The target is a cyclic nucleotide-binding domain-containing protein from Flavobacteriaceae. Its site combines a helix bearing leucine and phenylalanine side chains with neighboring strands and loops rich in lysine and other polar residues.

Target sequence: MKNKKVYLSLFFLEKIAPLSSELKQFFQSNITTHIYKKGTVLNESGQLCDSLYFIKKGMIRGYHVIEAKEITTWISIDNELVTSITGFFKNENARETMQTLEDTAVECISYDNLQKALALFPEMNQIFTALLIEYYIHAENRTLLSRIPSAKGRFHYFLETGNKFLLNRTPHKYLASMLNIRPETFSRILKDYNRED

The starting binder, a helical miniprotein of 80 residues: MTLEEFFELYSEDLSEDSRKKALKFFKKFLKLLKNSKEFREAVKAGDQEKALELMGFGESEQSLYGDFSAFYQFAHFYLK

Predicted structure:
């Protein structure tokens, strides 16, 4: 329909499974769009995270504040689906803060509307399962990364398993935090990596 | 819907600065789609890595990855 808005998240979901016309209509009626400036807090720790975000263009990180220190646990960019896992999927207060690191445009669906989609459209089961498996694999990768004893080893593991576009796009302090590498050590590792390549 | 109509809808949700950069990149995408059989074939086949290579996508284009992804996905799904 010429007057219907185009949602990039539907293309993303269709790579996982075919969407019925009825499910597409449901999403077309219930997806909202937002533009956030760099540095915007989307959801603070301790608050309900009511939204699942598809990043059309931009960058979002999740972080925790522990003993007055920010610990970045994930960074996501364009064409990725993100939320506060522990809050959103259980409809509970989030344990992390989500913040934009660039001007960011998103497509969103609420918890309630996701639950309606799961109840009404059988193909959503395959889609939701695939999304949960992806989130689980990402969590497993973070777990293994955290057990690698050397900073250079954690950096190498990130290069093998992570999104390499982050390397040249993300402010180094957040990437260093995500890899649990001190900023000065990260700078040295990155200089060595760039010279060898 | 044409790629130009898609771009107008896509770019409504971008900041002014991002929209200007996206427009310049969109024109490059259209030009390559029109003039390169290899690019058209890569887009139709869903070969994103080849399409990025043919666009000359490198370090200076990293902030345009979202724009590329949008144009590429629309072209792949609606033009094949």
């Amino acid at each position: 329909m010429k007057n219907k808005k185009v949602y990039l998240s539907l293309f993303f979901l269709e790579k996982i499974a075919p969407l019925s016309s009825e499910l597409k209509q449901f999403f077309q009626s219930n997806i909202t769009t937002h533009i956030y400036k760099k540095g915007t807090v989307l959801n603070e720790s301790g608050q309900l995270c009511d939204s699942l975000y598809f990043i059309k263009k931009g960058m979002i990180r999740g972080y925790h504040v522990i003993e007055a220190k920010e610990i970045t646990t994930w960074i996501s960019i364009d064409n990725e689906l993100v939320t506060s896992i522990t809050g959103f999927f259980k409809n509970e207060n989030a344990r992390e803060t989500m913040q934009t690191l660039e001007d960011t445009a998103v497509e969103c669906i609420s918890y309630d509307n996701l639950q309606k989609a799961l109840a009404l459209f059988p193909e959503m089961n395959q889609i939701f399962t695939a999304l949960l498996i992806e989130y689980y694999i990402h969590a497993e990768n973070r777990t293994l990364l955290s057990r690698i004893p050397s900073a250079k080893g954690r950096f190498h593991y990130f290069l093998e398993t992570g999104n390499k576009f982050l390397l040249n796009r993300t402010p180094h302090k957040y990437l260093a935090s995500m890899l649990n590498i001190r900023p000065e050590t990260f700078s040295r590792i990155l200089k060595d990596y760039n010279r060898e390549d | 819907m044409t790629l130009e109509e898609f771009f107008e809808l896509y770019s409504e949700d971008l900041s002014e600065d991002s929209r200007k950069k996206a427009l310049k990149f969109f024109k490059k995408f259209l030009k390559l789609l029109k003039n390169s059989k290899e690019f058209r074939e890569a887009v139709k086949a869903g070969d994103q890595e080849k399409a990025l290579e043919l666009m000359g996508f490198g370090e200076s284009e990293q902030s345009l990855y979202g724009d590329f992804s949008a144009f590429y996905q629309f072209a792949h799904f609606y033009l094949k």

All structures and binding effects here are computed, not measured. Each design mutates the best binder so far, called the reference, and is compared with it.

## Design 1: Q73L

Q73L renders the binder more potent in predicted binding. In the binder's fifth helix, glutamine hydrogen-bonds to target N79, whereas leucine rests against target F11, F12 and K15. A nonpolar side chain plausibly suits those aromatic rings. This design becomes the reference.

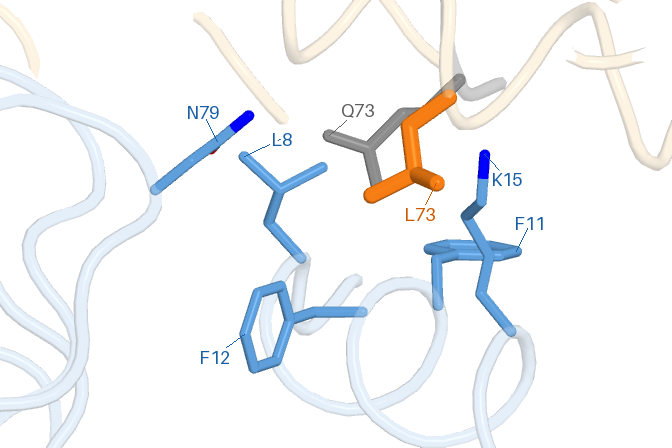
Q73L near target F11, F12, K15 and N79, with the old side chain gray, the new one orange and target residues blue. Throughout, dashed lines are the polar contacts of just the one model drawn; a bond that most other predictions lack is treated as absent in the text.

## Design 2: G66Y

With G66Y, the binder may well bind far less avidly, according to the prediction. The glycine backbone in helix 5 hydrogen-bonds to target D78. Tyrosine trades that bond for contact with target K57 and R169, and binder Y10 loses hold of target K56. The ring probably needs more room than this close approach allows.

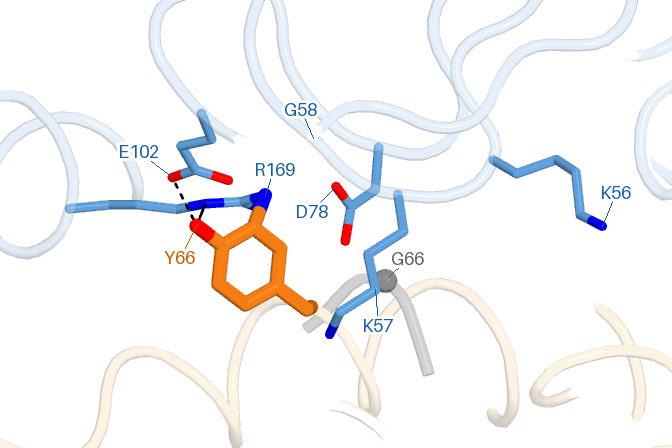
G66Y among target K56, K57, D78 and R169.

## Design 3: G66H/L73V

What G66H/L73V does, basically, is sharply reduce predicted binding. The glycine facing target D78 grows, the leucine on target F11 and F12 shrinks, and the binder can no longer be placed reliably. Crowding at position 66 would fit the tyrosine result, but valine may also contribute.

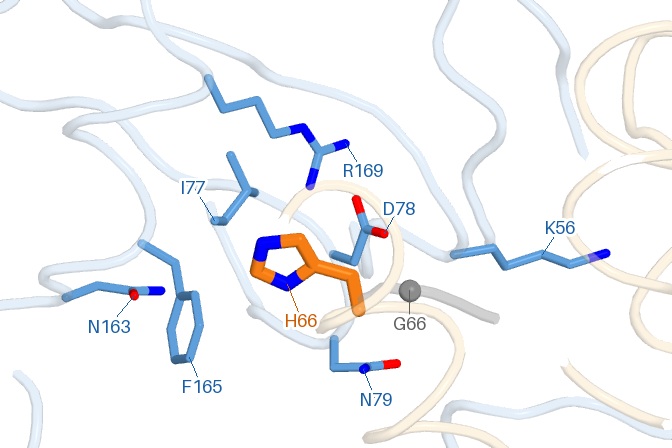
G66H near target I77, D78 and N79.

## Design 4: L9A

L9A makes predicted binding essentially no different. Both side chains touch target V6 from the binder's first helix, so leucine's extra bulk appears to add little. The reference stays as it is.

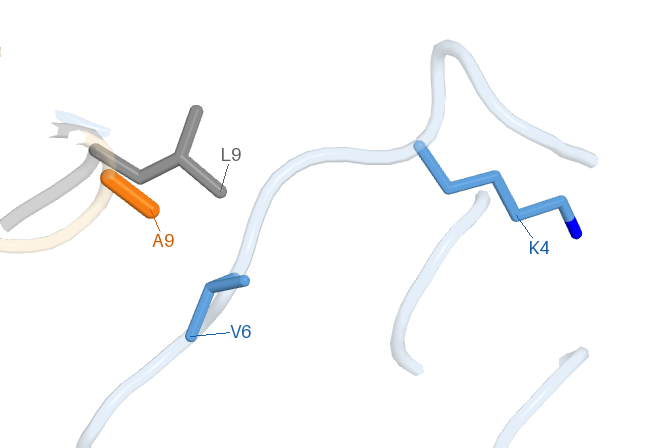
L9A beside target K4 and V6.

## Design 5: S18Q

S18Q renders the binder neither clearly more nor less potent in the model. Serine, in helix 2, only grazes target K57, and glutamine brushes K57 and D103. The position seems too peripheral for this swap to matter.

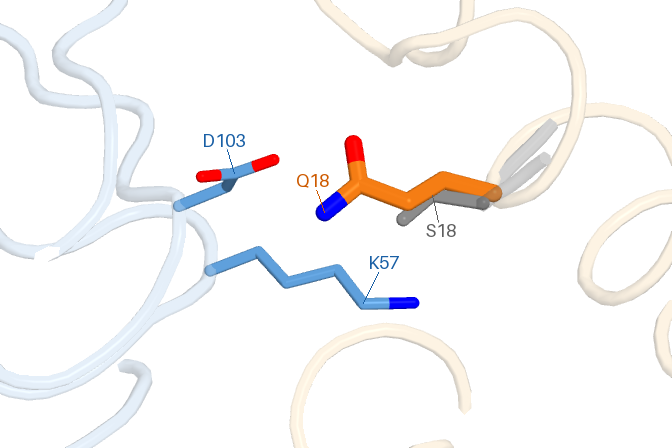
S18Q with target K57 and D103.

## Design 6: D13I/D67W

With D13I/D67W, the binder is expected to bind much less avidly. In the reference, loop residue D13 forms a salt bridge with target K56, and D67 in helix 5 forms one with target K57. The variant has no dependable modelled arrangement. Removing both negative charges opposite these lysines is a likely cause, though their shares cannot be separated.

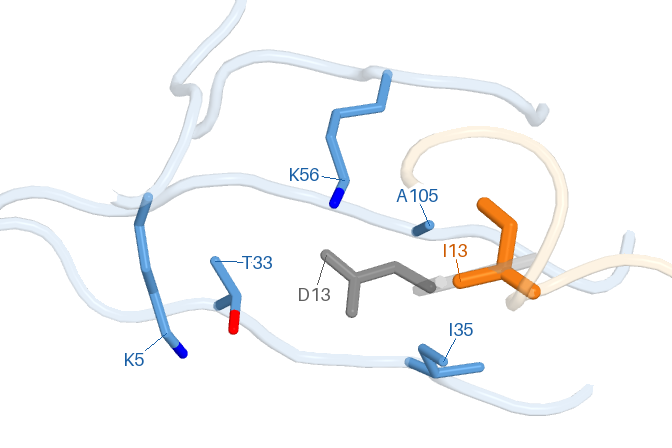
D13I near target K5, I35 and K56.

## Design 7: Y65N

The basic effect of Y65N is to reduce predicted binding. Tyrosine reaches from helix 5 across target I77, D78 and F165, while asparagine keeps only F165. The smaller side chain apparently covers too little of this surface.

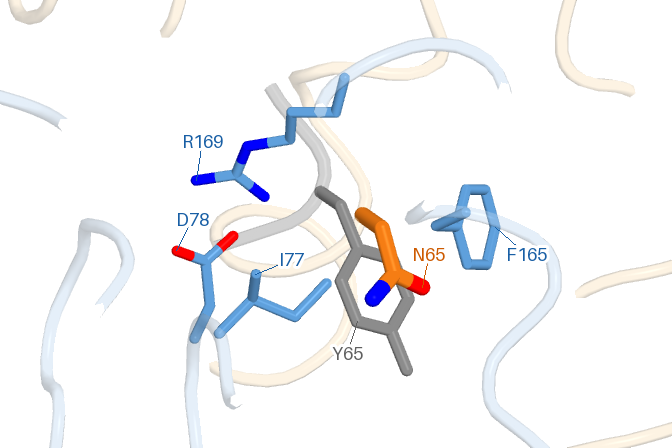
Y65N with target I77, D78 and F165.

## Design 8: Y65K/L73Q

Y65K/L73Q makes computed binding much weaker. Lysine abandons the tyrosine's partners for target N168, and glutamine leaves the target's aromatic patch to skim the region around N79. The whole binder shifts, separating its F6 from target V6 and its Y10 from target K56. Giving up two packing side chains may leave helix 5 poorly seated.

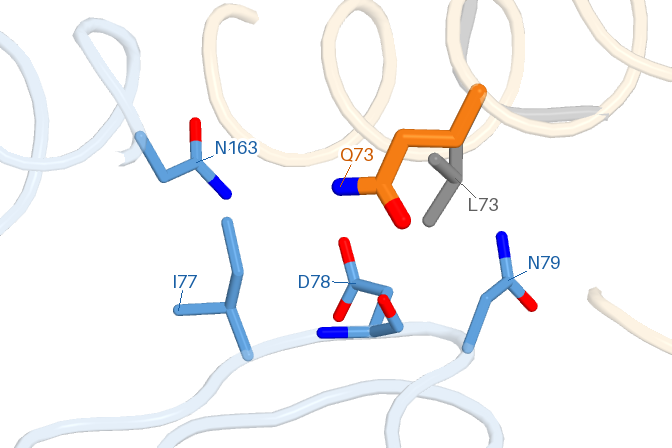
L73Q near target I77, D78, N79 and N163, with the old binder laid onto the new pose.

## Design 9: Y10F

Y10F renders the binder less potent in predicted binding. Tyrosine in helix 1 lies against target L8 and K56 and makes a backbone hydrogen bond to K56. Phenylalanine retains only the K56 packing. Since just a hydroxyl is removed, the lost backbone bond suggests that the residue settles differently.

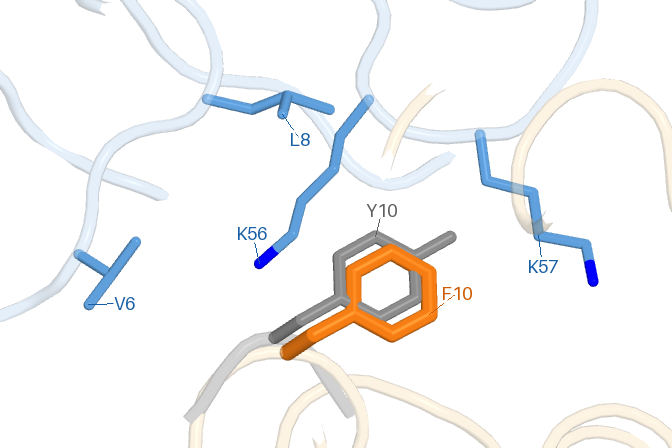
Y10F beside target L8 and K56.

## Design 10: L9N/L73Q

With L9N/L73Q, the binder may well bind more avidly, the prediction suggests. Where leucine simply touches target V6, asparagine hydrogen-bonds to the backbone of target K4 and V6, and its own backbone bonds to K5. The restored Q73 only skims target F11, K15 and N79.

This design becomes the reference. It differs from the start by L9N alone yet outranks Design 1, so asparagine earns the credit, probably for pairing its amide with the target loop's backbone.

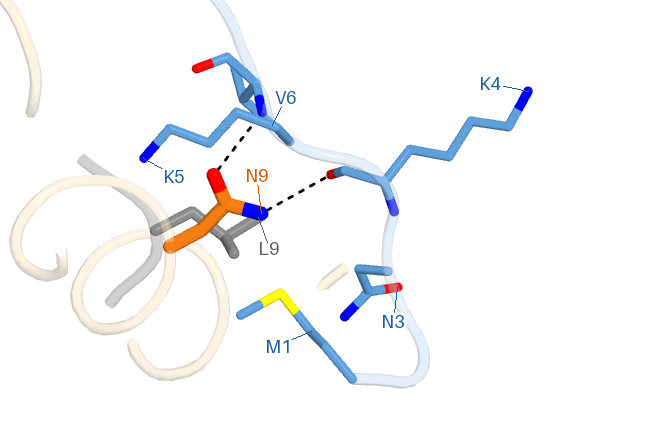
L9N alongside target K4, K5 and V6.

## Design 11: E5D

What E5D does, basically, is leave predicted binding about as it was. Either acidic side chain in helix 1 makes only glancing contact with target N3. Binder D13 loses a hydrogen bond to target T33, apparently at little cost.

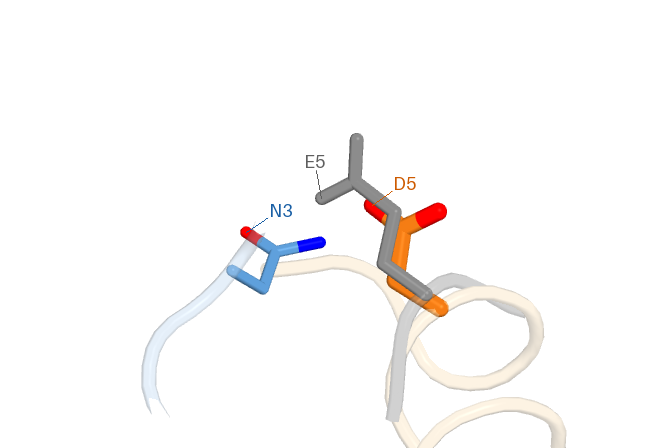
E5D near target N3.

## Design 12: F6D/Q62M

F6D/Q62M makes modelled binding far weaker. F6 in helix 1 nestles against target V6 and L8, but aspartate hardly reaches V6, and binder N9 loses its bonds to target K5 and V6. In helix 5, methionine exchanges glutamine's contact with target R169, backbone bond included, for F165. A charge facing nonpolar residues looks costly, although neither mutation is tested alone.

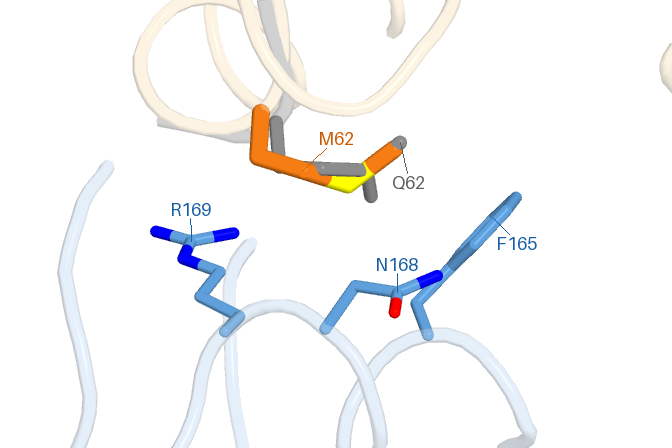
Q62M with target F165, N168 and R169.

## Design 13: E12L/D67S

E12L/D67S renders the binder much less potent in the prediction. E12 in helix 1 scarcely meets target K5, whereas D67 forms the salt bridge with target K57. Losing that bridge is the more obvious suspect, but the mutations come together and yield no trustworthy structure of the complex.

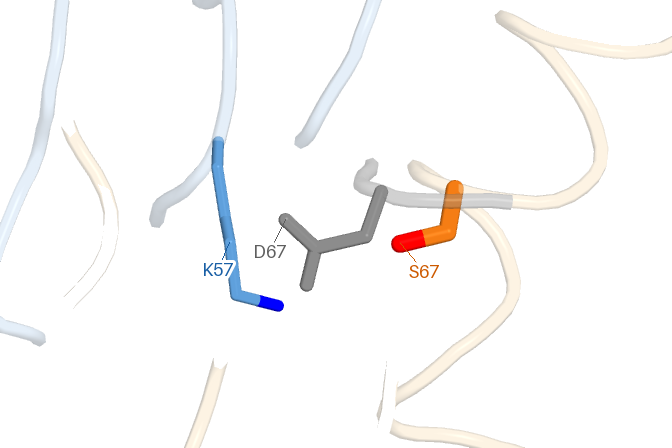
D67S beside target K57.

## Design 14: Q62A

With Q62A, the binder is predicted to bind more avidly. Alanine keeps the packing and backbone hydrogen bond with target R169 and adds contact with F165. Elsewhere, binder E49 gains a salt bridge to target K164, binder F57 meets target F165, and binder E59 hydrogen-bonds to target N168. A small, helix-friendly residue may let this target loop fit more closely. The design becomes the reference.

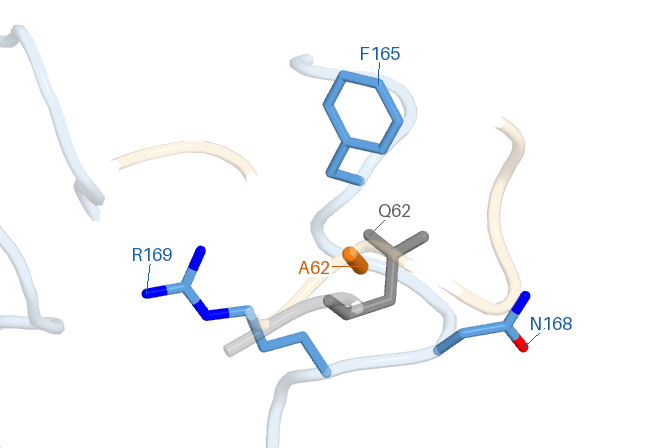
Q62A with target F165, N168 and R169.

## Design 15: S60V

In essence, S60V reduces predicted binding. This loop serine only brushes target N168, and valine finds no steady partner, so direct contacts explain little. The effect may be indirect, since binder E49 loses its bridge to target K164 and binder Q73 its hydrogen bond to target K15.

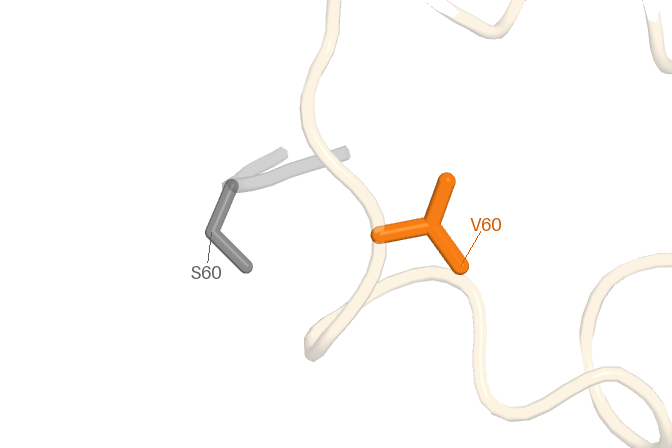
S60V, with the old binder laid onto the new pose and no target residue close enough to draw.

## Design 16: D13A

D13A makes computed binding weaker. Aspartate forms salt bridges with target K5 and K56, while alanine merely touches target I35. Binder N9 also loses its bonds to target K4 and K5. The negative charge seems to help anchor this region, consistent with Design 6.

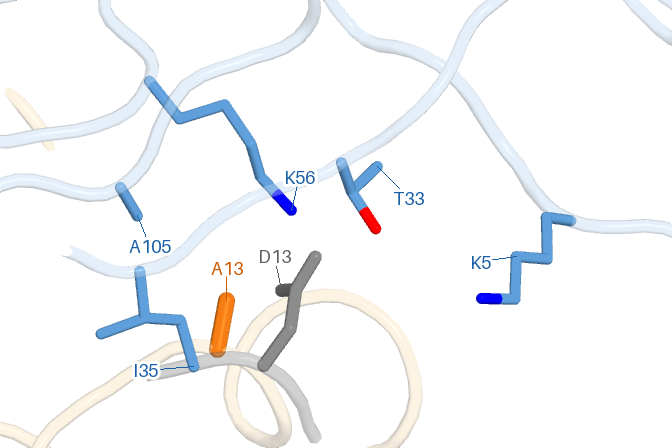
D13A among target K5, I35 and K56.

## Design 17: Y10L/Y65H

Y10L/Y65H renders the binder far less potent in predicted binding. It replaces both the tyrosine on target L8 and K56 and the one on target D78 and F165. The new placement is too uncertain to interpret, but earlier single mutations suggest that both positions are sensitive.

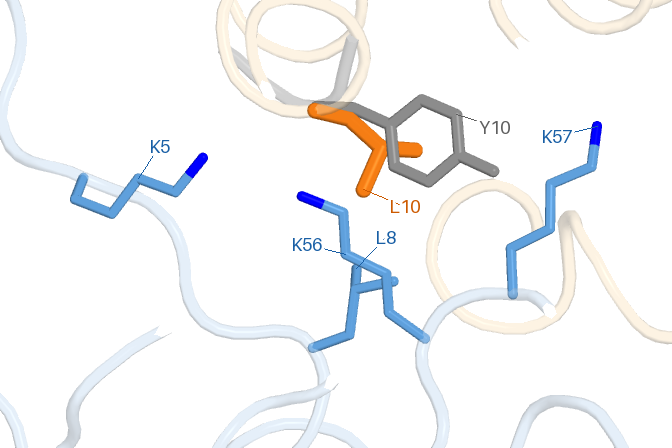
Y10L near target L8 and K56, with the variant laid onto the earlier design's pose.

## What this target wants

The best binder overall is Design 14, which carries L9N/Q62A and is predicted to bind far better than the start, with a confidently modelled interface.

Its sequence: MTLEEFFENYSEDLSEDSRKKALKFFKKFLKLLKNSKEFREAVKAGDQEKALELMGFGESEASLYGDFSAFYQFAHFYLK

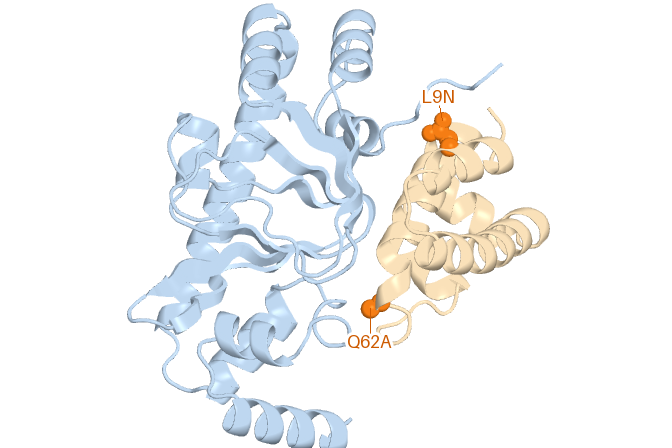
The final complex, with the target pale blue, the binder pale orange and the L9N/Q62A side chains as orange spheres.

In the binder's first helix, the predictions favor asparagine at position 9 to bond with the target's backbone, flanked by F6 and Y10 against target V6, L8 and K56. They favor aspartate at 13, and probably at 67, opposite the target's lysines. In helix 5, they prefer a small alanine at 62 and a broad tyrosine at 65 against target F165, with glycine at 66 beside target D78. Leucine at 73 helps the starting binder, but is untested alongside N9 or A62.

The predictions argue against bulk at binder position 66, valine at 60, trimming either interface tyrosine, or removing the lysine-facing aspartates. A charge at position 6 is also suspect, while the swaps tried at peripheral positions 5 and 18 offer no clear predicted gain.